# Substitutions in a Nanobody Designed Against RNA Pyrophosphohydrolase

The target was RNA pyrophosphohydrolase from Alphaproteobacteria: MIAAADSPPKGYRLGAGVMVVNGAGLAFVAERSDAPGAWQMPQGGLSHGESPEEAAYRELEEETGITSVERLAEVPGWLTYDFPAEVAAGRWKGKWRGQSQRWFLARFTGPEDEIDLGKADAEFRDWRWVDVGIVPDLIIAWKQPLYHTVVQHFLPIIRTVTDSPSAHS

The starting nanobody, numbered sequentially along its chain, was: QVQLQESGGGLVQSGGSLRLSCAASRNIISGAIMGWYRQAPGNQRELVASIFSRGDISYVDSVKGRFTISRDIAENTVYLQMNSLNPEDTAVYYCKGVLLGSRTADAYWGKGTQVTVSS

In silico complex, binder last:
């Protein structure tokens, strides 16, 4: 678990992500092209002048083709984690200590054929709907505390929207 | 049905080493995401290390350089070699396996093994 902060700390790459659930309360996860066998939820960095919410849904569409969603909630505040030293030095050349992200919850309302991971250079190579409870088990170790925080925050909300009689009848 | 059984825990002095084993009752290791978790009294259960279905490995920072996760597919076993132990490593250690199917995932927990590091 990690604590949320009112503002992102200095030295962290700003980003946003989205947990997408379907009508059965299952979460969307996708297999990383750069790390086959590891899965994650859609996420990415903020562009210049972009709000976290704009970034989250832009990244969702860019990475997965998903646009048909009902936007439900957000985790209040910034969730921050450090990169391992080799990731910071390699990928980011020491520019960033880690990431600081805003996280959003959305319900998928479209047909499954809307999901399109794209062509070569795609972020993801496959996708699944899975039980929300196992989502943190699928992510690389140093991101898992963030994923536990996101799941813990959204799980009560997910239960509310999937227990509605109109959602099932 | 898959059962996971941990072994190798015990009492060890600070600076010492232990090797934990996690034996699966069925041949699942090559297809599963396998992880070691630990839970100290009063804390939430935390991931320590993972080995993914295609062999990629990741660790939390607190154990990097001291702990090594590995697997032996032929023996249907996952290991955690723990070196340079300190009292903060005292916890119950659990093995977990996750198999992703075409629609849902199955998760399996071991019963845990106690590791106690004395000063």
């Amino acid at each position: 678990m990690i604590a949320a902060a009112d503002s992102p700390p200095k030295g962290y790459r700003l980003g946003a992500g989205v947990m997408v659930v379907n009508g059965a309360g299952l979460a969307f996860v996708a297999e990383r092209s750069d790390a086959p066998g590891a899965w994650q939820m859609p996420q990415g960095g903020l562009s210049h002048g972009e709000s976290p919410e704009e970034a989250a849904y832009r990244e969702l569409e860019e990475e997965t083709g998903i646009t048909s969603v009902e936007r439900l909630a957000e985790v209040p505040g910034w969730l921050t984690y450090d990169f391992p030293a080799e990731v910071a030095a390699g990928r980011w050349k020491g520019k960033w200590r880690g990431q600081s992200q805003r996280w959003f919850l959305a319900r998928f309302t479209g047909p499954e054929d809307e999901i399109d991971l794209g062509k070569a250079d795609a972020e993801f190579r496959d996708w699944r709907w899975v039980d929300v409870g196992i989502v943190p088990d699928l992510i690389i170790a140093w991101k898992q505390p963030l994923y536990h925080t996101v799941v813990q925050h959204f799980l009560p909300i997910i239960r509310t929207v999937t227990d509605s009689p109109s959602a099932h009848s | 049905q898959v059962q996971l059984q941990e072994s190798g825990g015990g009492l060890v002095q600070s600076g010492g080493s232990l090797r934990l084993s996690c034996a699966a009752s069925r041949n699942i290791i090559s297809g599963a995401i396998m992880g070691w978790y630990r839970q100290a009294p009063g804390n939430q259960r935390e991931l320590v290390a993972s080995i993914f279905s295609r062999g990629d490995i990741s660790y939390v920072d607190s154990v990097k350089g001291r702990f090594t996760i590995s697997r032996d597919i032929a023996e249907n076993t996952v290991y955690l070699q723990m070196n340079s132990l300190n009292p903060e490593d005292t916890a119950v250690y659990y093995c977990k396996g996750v198999l992703l199917g075409s629609r849902t995932a199955d998760a399996y927990w071991g019963k845990g093994t106690q590791v106690t590091v004395s000063s």

All structures and effects on binding described here were computed, and none was measured experimentally.

## 1. R54K

The CDR2 substitution R54K was predicted to improve binding. Arginine had rested against target P36, with its positive charge near target R125. Lysine kept the proline contact without that close approach, which probably relieved some repulsion. Binder S58 also gained packing against target A141. This mutant became the incumbent, the design on which further substitutions were made.

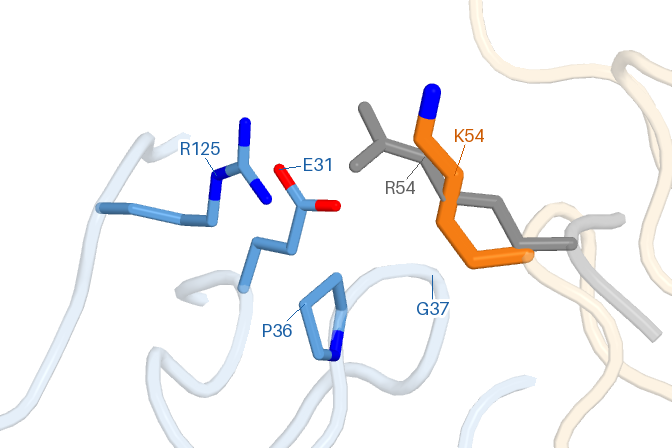
R54K, with the old side chain in gray, the new one in orange, and target E31, P36, G37 and R125 in blue. Here and below, any dashes link polar atoms that lie close in one sampled model; some don't hold up in repeat predictions, and the text doesn't count them.

## 2. F52H

With F52H in CDR2, the modelled interaction became much weaker. Phenylalanine had covered a nonpolar patch formed by target G37, A38, I139 and I140. The mutant could not be placed reliably, so its contacts were unknown, but the smaller, more polar histidine ring presumably suited this surface poorly. F52 was retained.

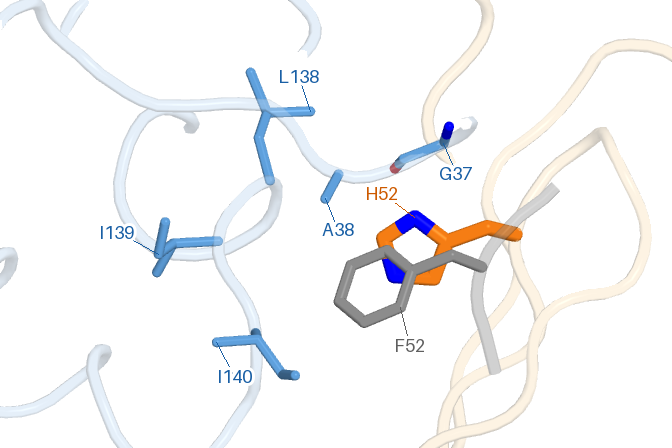
F52H beside target G37, A38, L138, I139 and I140.

## 3. S102Y

In CDR3, S102Y was predicted to impair binding. Serine had only grazed target R128, and tyrosine made similarly marginal contact with target E112 and R128. The ring apparently added bulk without finding a useful partner, and it was not kept.

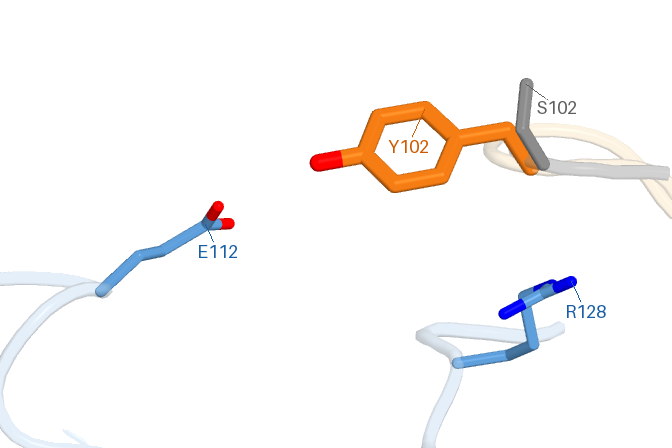
S102Y with target E112 and R128.

## 4. F52I+G101Y+S102L

Combining F52I+G101Y+S102L greatly weakened the modelled interaction. In the incumbent, F52 lay on the target's nonpolar patch, the backbone of G101 hydrogen-bonded to target R128, and S102 brushed that same arginine. No dependable arrangement of the mutant complex emerged, and the loss could not be assigned to any one substitution. All three were discarded.

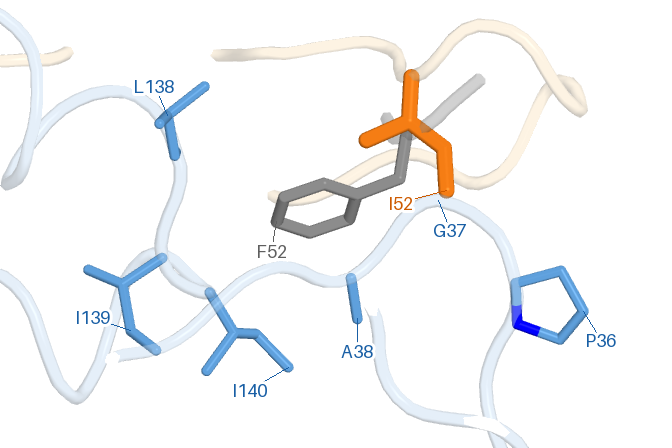
F52I among target P36, G37, A38, L138, I139 and I140.

## 5. Y59F

Predicted binding was essentially unchanged by Y59F in CDR2. Tyrosine had skimmed target A141, while phenylalanine skimmed both A141 and W142. The hydroxyl group therefore seemed to contribute little, and the incumbent kept Y59.

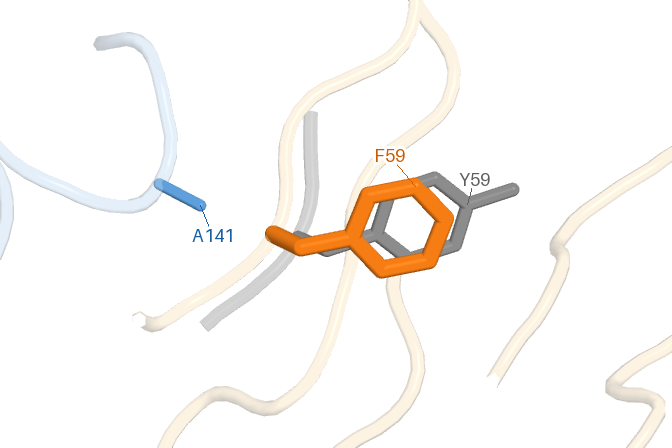
Y59F next to target A141.

## 6. S102R

The modelled interaction grew stronger with S102R. Where serine had hardly engaged the target, the long, positively charged arginine formed a salt bridge with target D126. This pairing appeared to outweigh the cost of lying near target R128, another positive residue. Binder V98 also gained contact with target I134, and S102R was carried forward.

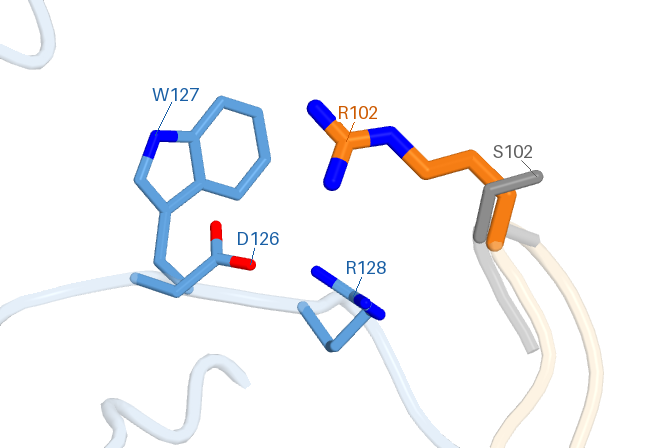
S102R alongside target D126, W127 and R128.

## 7. R103Y

R103Y, at the next CDR3 position, was predicted to improve binding. Arginine had lacked a stable partner, whereas tyrosine hydrogen-bonded to target E112 and lay against both E112 and W129. An aromatic ring with a polar tip plausibly suited this mixed surface. Binder R102 gained packing against target W127 and a hydrogen bond to its backbone, while binder V98 shifted from target D137 to L138. The mutant became the incumbent.

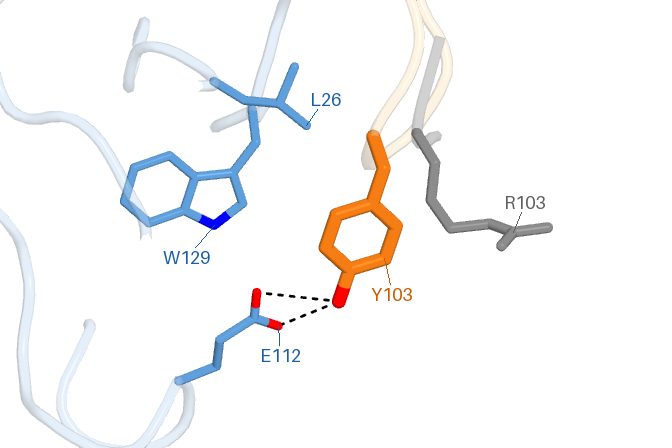
R103Y with target L26, E112 and W129.

## 8. G101R

G101R made the modelled interaction much weaker. The backbone hydrogen bond from glycine to target R128 disappeared, leaving only a glancing contact. Binder V98 and A105 lost contact with target L138 and V130, respectively, although V98 regained target D137 and binder D56 met target A35. The loop may have needed glycine's small size or flexibility, and charge repulsion may have added to the cost. G101 was retained.

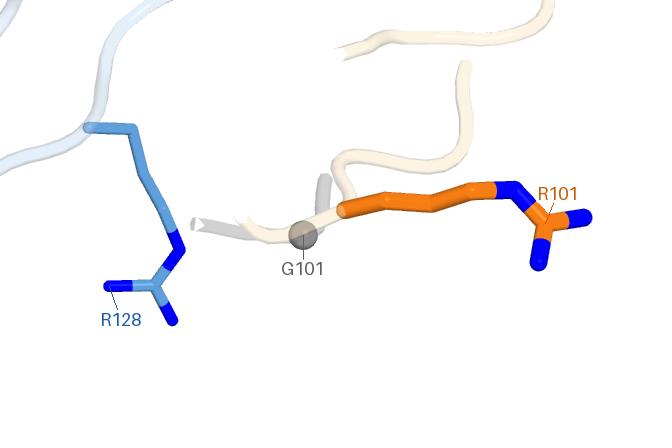
G101R beside target R128.

## 9. Y103L

Y103L was predicted to impair binding severely. Tyrosine's interactions with target E112 and W129 were lost, and leucine found no lasting replacement. Binder R102 also lost its packing against target W127 and a backbone-to-backbone hydrogen bond with target W129. Hydrophobicity alone thus seemed insufficient, and the tyrosine, which was kept, may have helped position its neighbor.

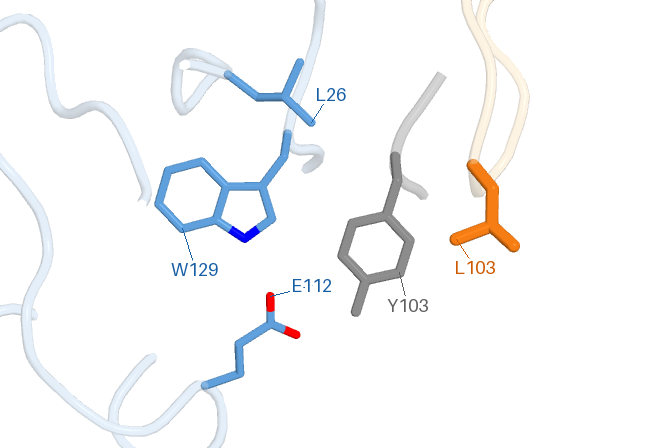
Y103L with target L26, E112 and W129.

## 10. T104G

The CDR3 substitution T104G left predicted binding about the same. Threonine had lightly touched target W129 and V130, while glycine formed a main-chain hydrogen bond with W129. Binder A105 gained a backbone hydrogen bond to target D131 but lost target V130, and binder V98 lost target L138. Gains and losses may have cancelled, and the incumbent stood.

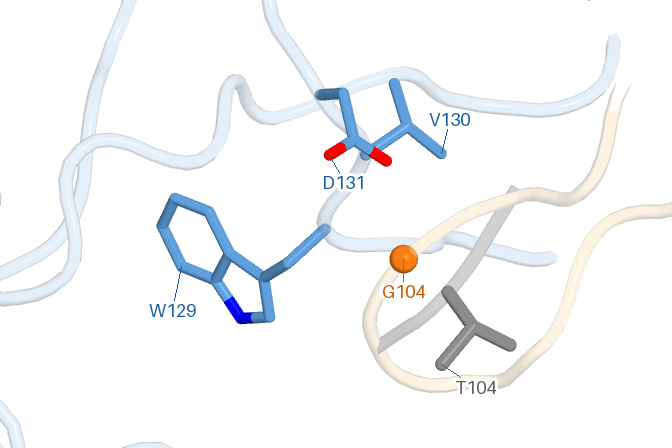
T104G near target W129, V130 and D131.

## 11. Y59T

With Y59T, the modelled interaction held steady. Threonine, like tyrosine, made only faint contact with target A141, suggesting that the aromatic ring added little to the interface. The substitution was not adopted.

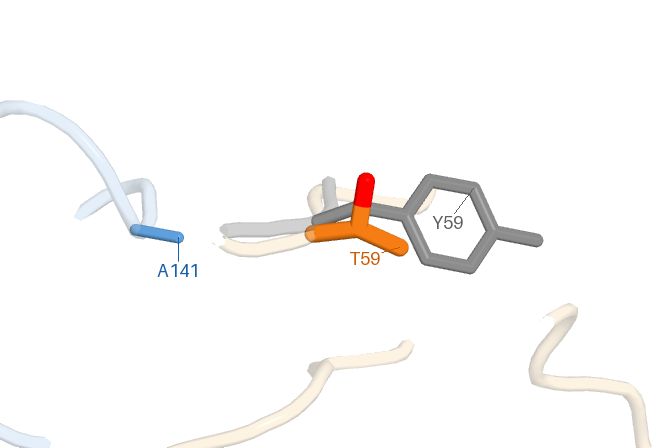
Y59T next to target A141.

## 12. Y59V

Y59V had no appreciable effect on predicted binding. Valine preserved the same marginal contact with target A141. Aromatic, polar and aliphatic residues had now behaved alike here, as expected of a peripheral position, and Y59 remained.

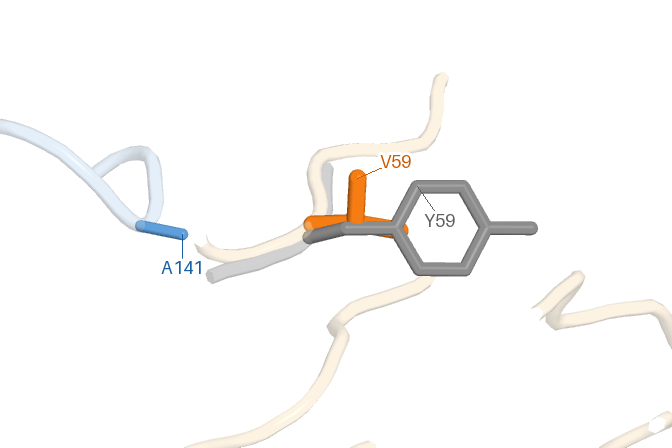
Y59V beside target A141.

## 13. R102W

The modelled interaction weakened sharply with R102W. Arginine had linked CDR3 to a target strand through the D126 salt bridge, packing against W127, and hydrogen bonds to the backbones of W127 and W129. The mutant yielded no trustworthy binding geometry. Together with S102Y, this suggested that aromatic bulk could not do the work of a flexible, positive side chain. R102 stayed.

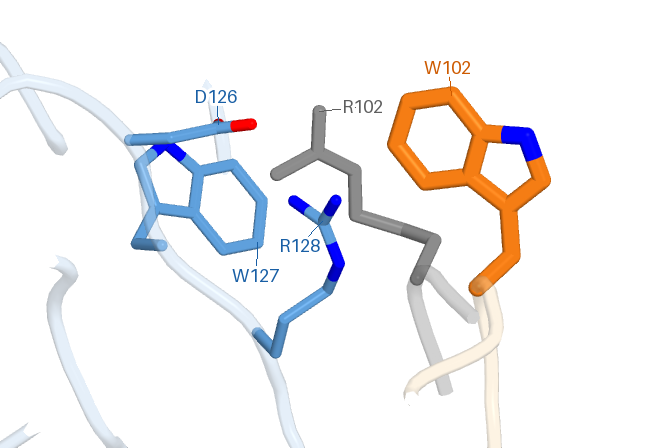
R102W laid onto the earlier design's pose, with target D126, W127 and R128.

## 14. I33V+D56L+A105T

The triple mutant I33V+D56L+A105T was predicted to improve binding. In CDR1, isoleucine's packing against target L138 gave way to light valine contacts with target G37, W39, D137 and L138. In CDR2, leucine settled against target A35, which aspartate had only brushed. In CDR3, alanine had contacted target V130 and I134; threonine kept I134, lay against target D131 and hydrogen-bonded to its backbone.

Elsewhere, binder K54 gained a salt bridge with target E31, and binder L100 reached target V130. Both the added nonpolar contact and the new polar bonds could have helped, but no substitution was tested alone. All three were carried forward.

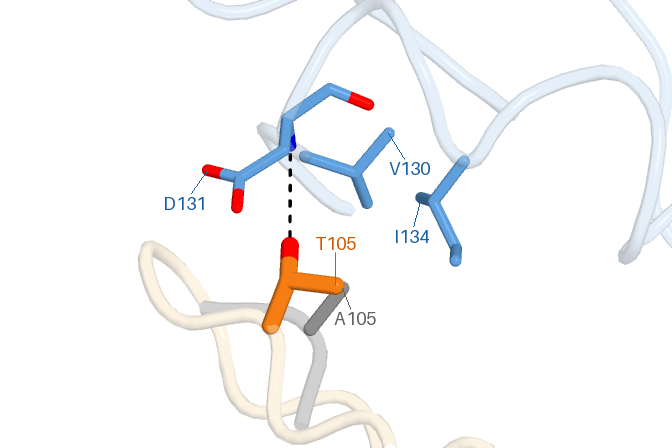
A105T with target V130, D131 and I134.

## 15. K54L

Predicted binding scarcely changed with K54L. Leucine retained lysine's contacts with target P36 and G37 but lost the salt bridge to target E31. Considered with R54K, this implied that packing without a like charge near target R125 mattered more than the bridge. The incumbent kept K54.

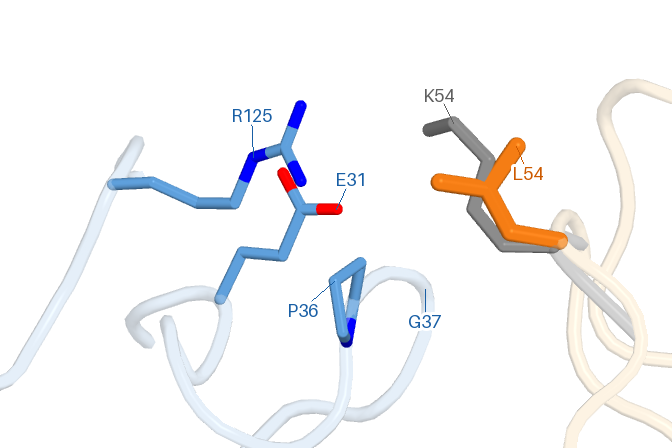
K54L among target E31, P36, G37 and R125.

## 16. V33T

V33T left the modelled interaction at about the same strength. Threonine, similar in shape to valine, kept the slight contacts with target G37, D137 and L138 and lost the one with W39. So loosely engaged a position apparently tolerated a hydroxyl group. V33 was retained.

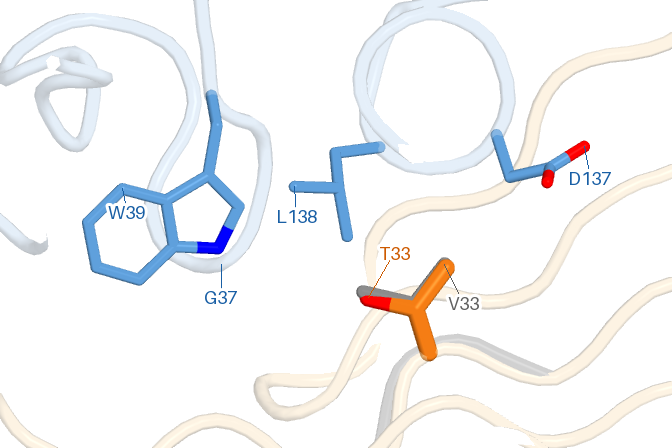
V33T near target G37, W39, D137 and L138.

## The resulting design and the target's preferences

The best design carried I33V+R54K+D56L+S102R+R103Y+A105T. Its interface was modelled with confidence, and its predicted binding was far better than that of the starting nanobody.

Its sequence was: QVQLQESGGGLVQSGGSLRLSCAASRNIISGAVMGWYRQAPGNQRELVASIFSKGLISYVDSVKGRFTISRDIAENTVYLQMNSLNPEDTAVYYCKGVLLGRYTTDAYWGKGTQVTVSS

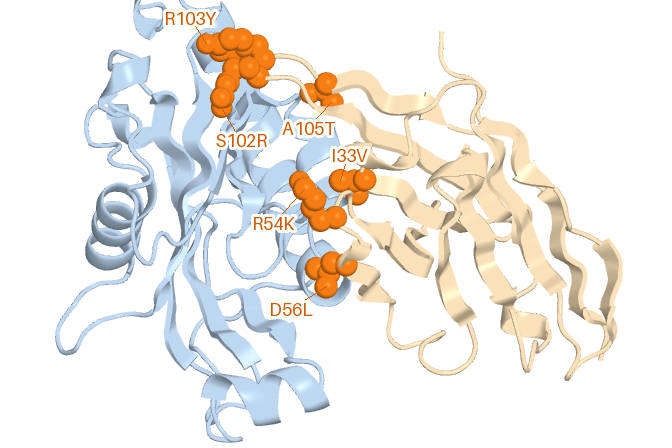
The whole final complex, with the target in pale blue, the binder in pale orange, and side chains that differ from the start as orange spheres.

Several supporting positions were never varied, so their roles were inferred from contacts alone. Binder Y37 and K96 made polar bonds to target D137, and binder K64 paired with target E86. Binder L47 and S58 met target A141, while binder V98 and L100 covered the hydrophobic surface around target L138.

Among the positions tested, the predictions favored a nonpolar aromatic ring at binder position 52, over target G37, A38, I139 and I140. In CDR3, they favored glycine at 101 for its backbone bond to target R128, arginine at 102 to reach target D126, and tyrosine at 103 to engage target E112 and W129. Binder V33, L56 and T105 were favored as a set. Position 54 accepted lysine or leucine, and positions 33 and 59 showed some tolerance. The predictions argued against histidine at 52, arginine at 54 or 101, large aromatic residues at 102, and leucine or arginine at 103.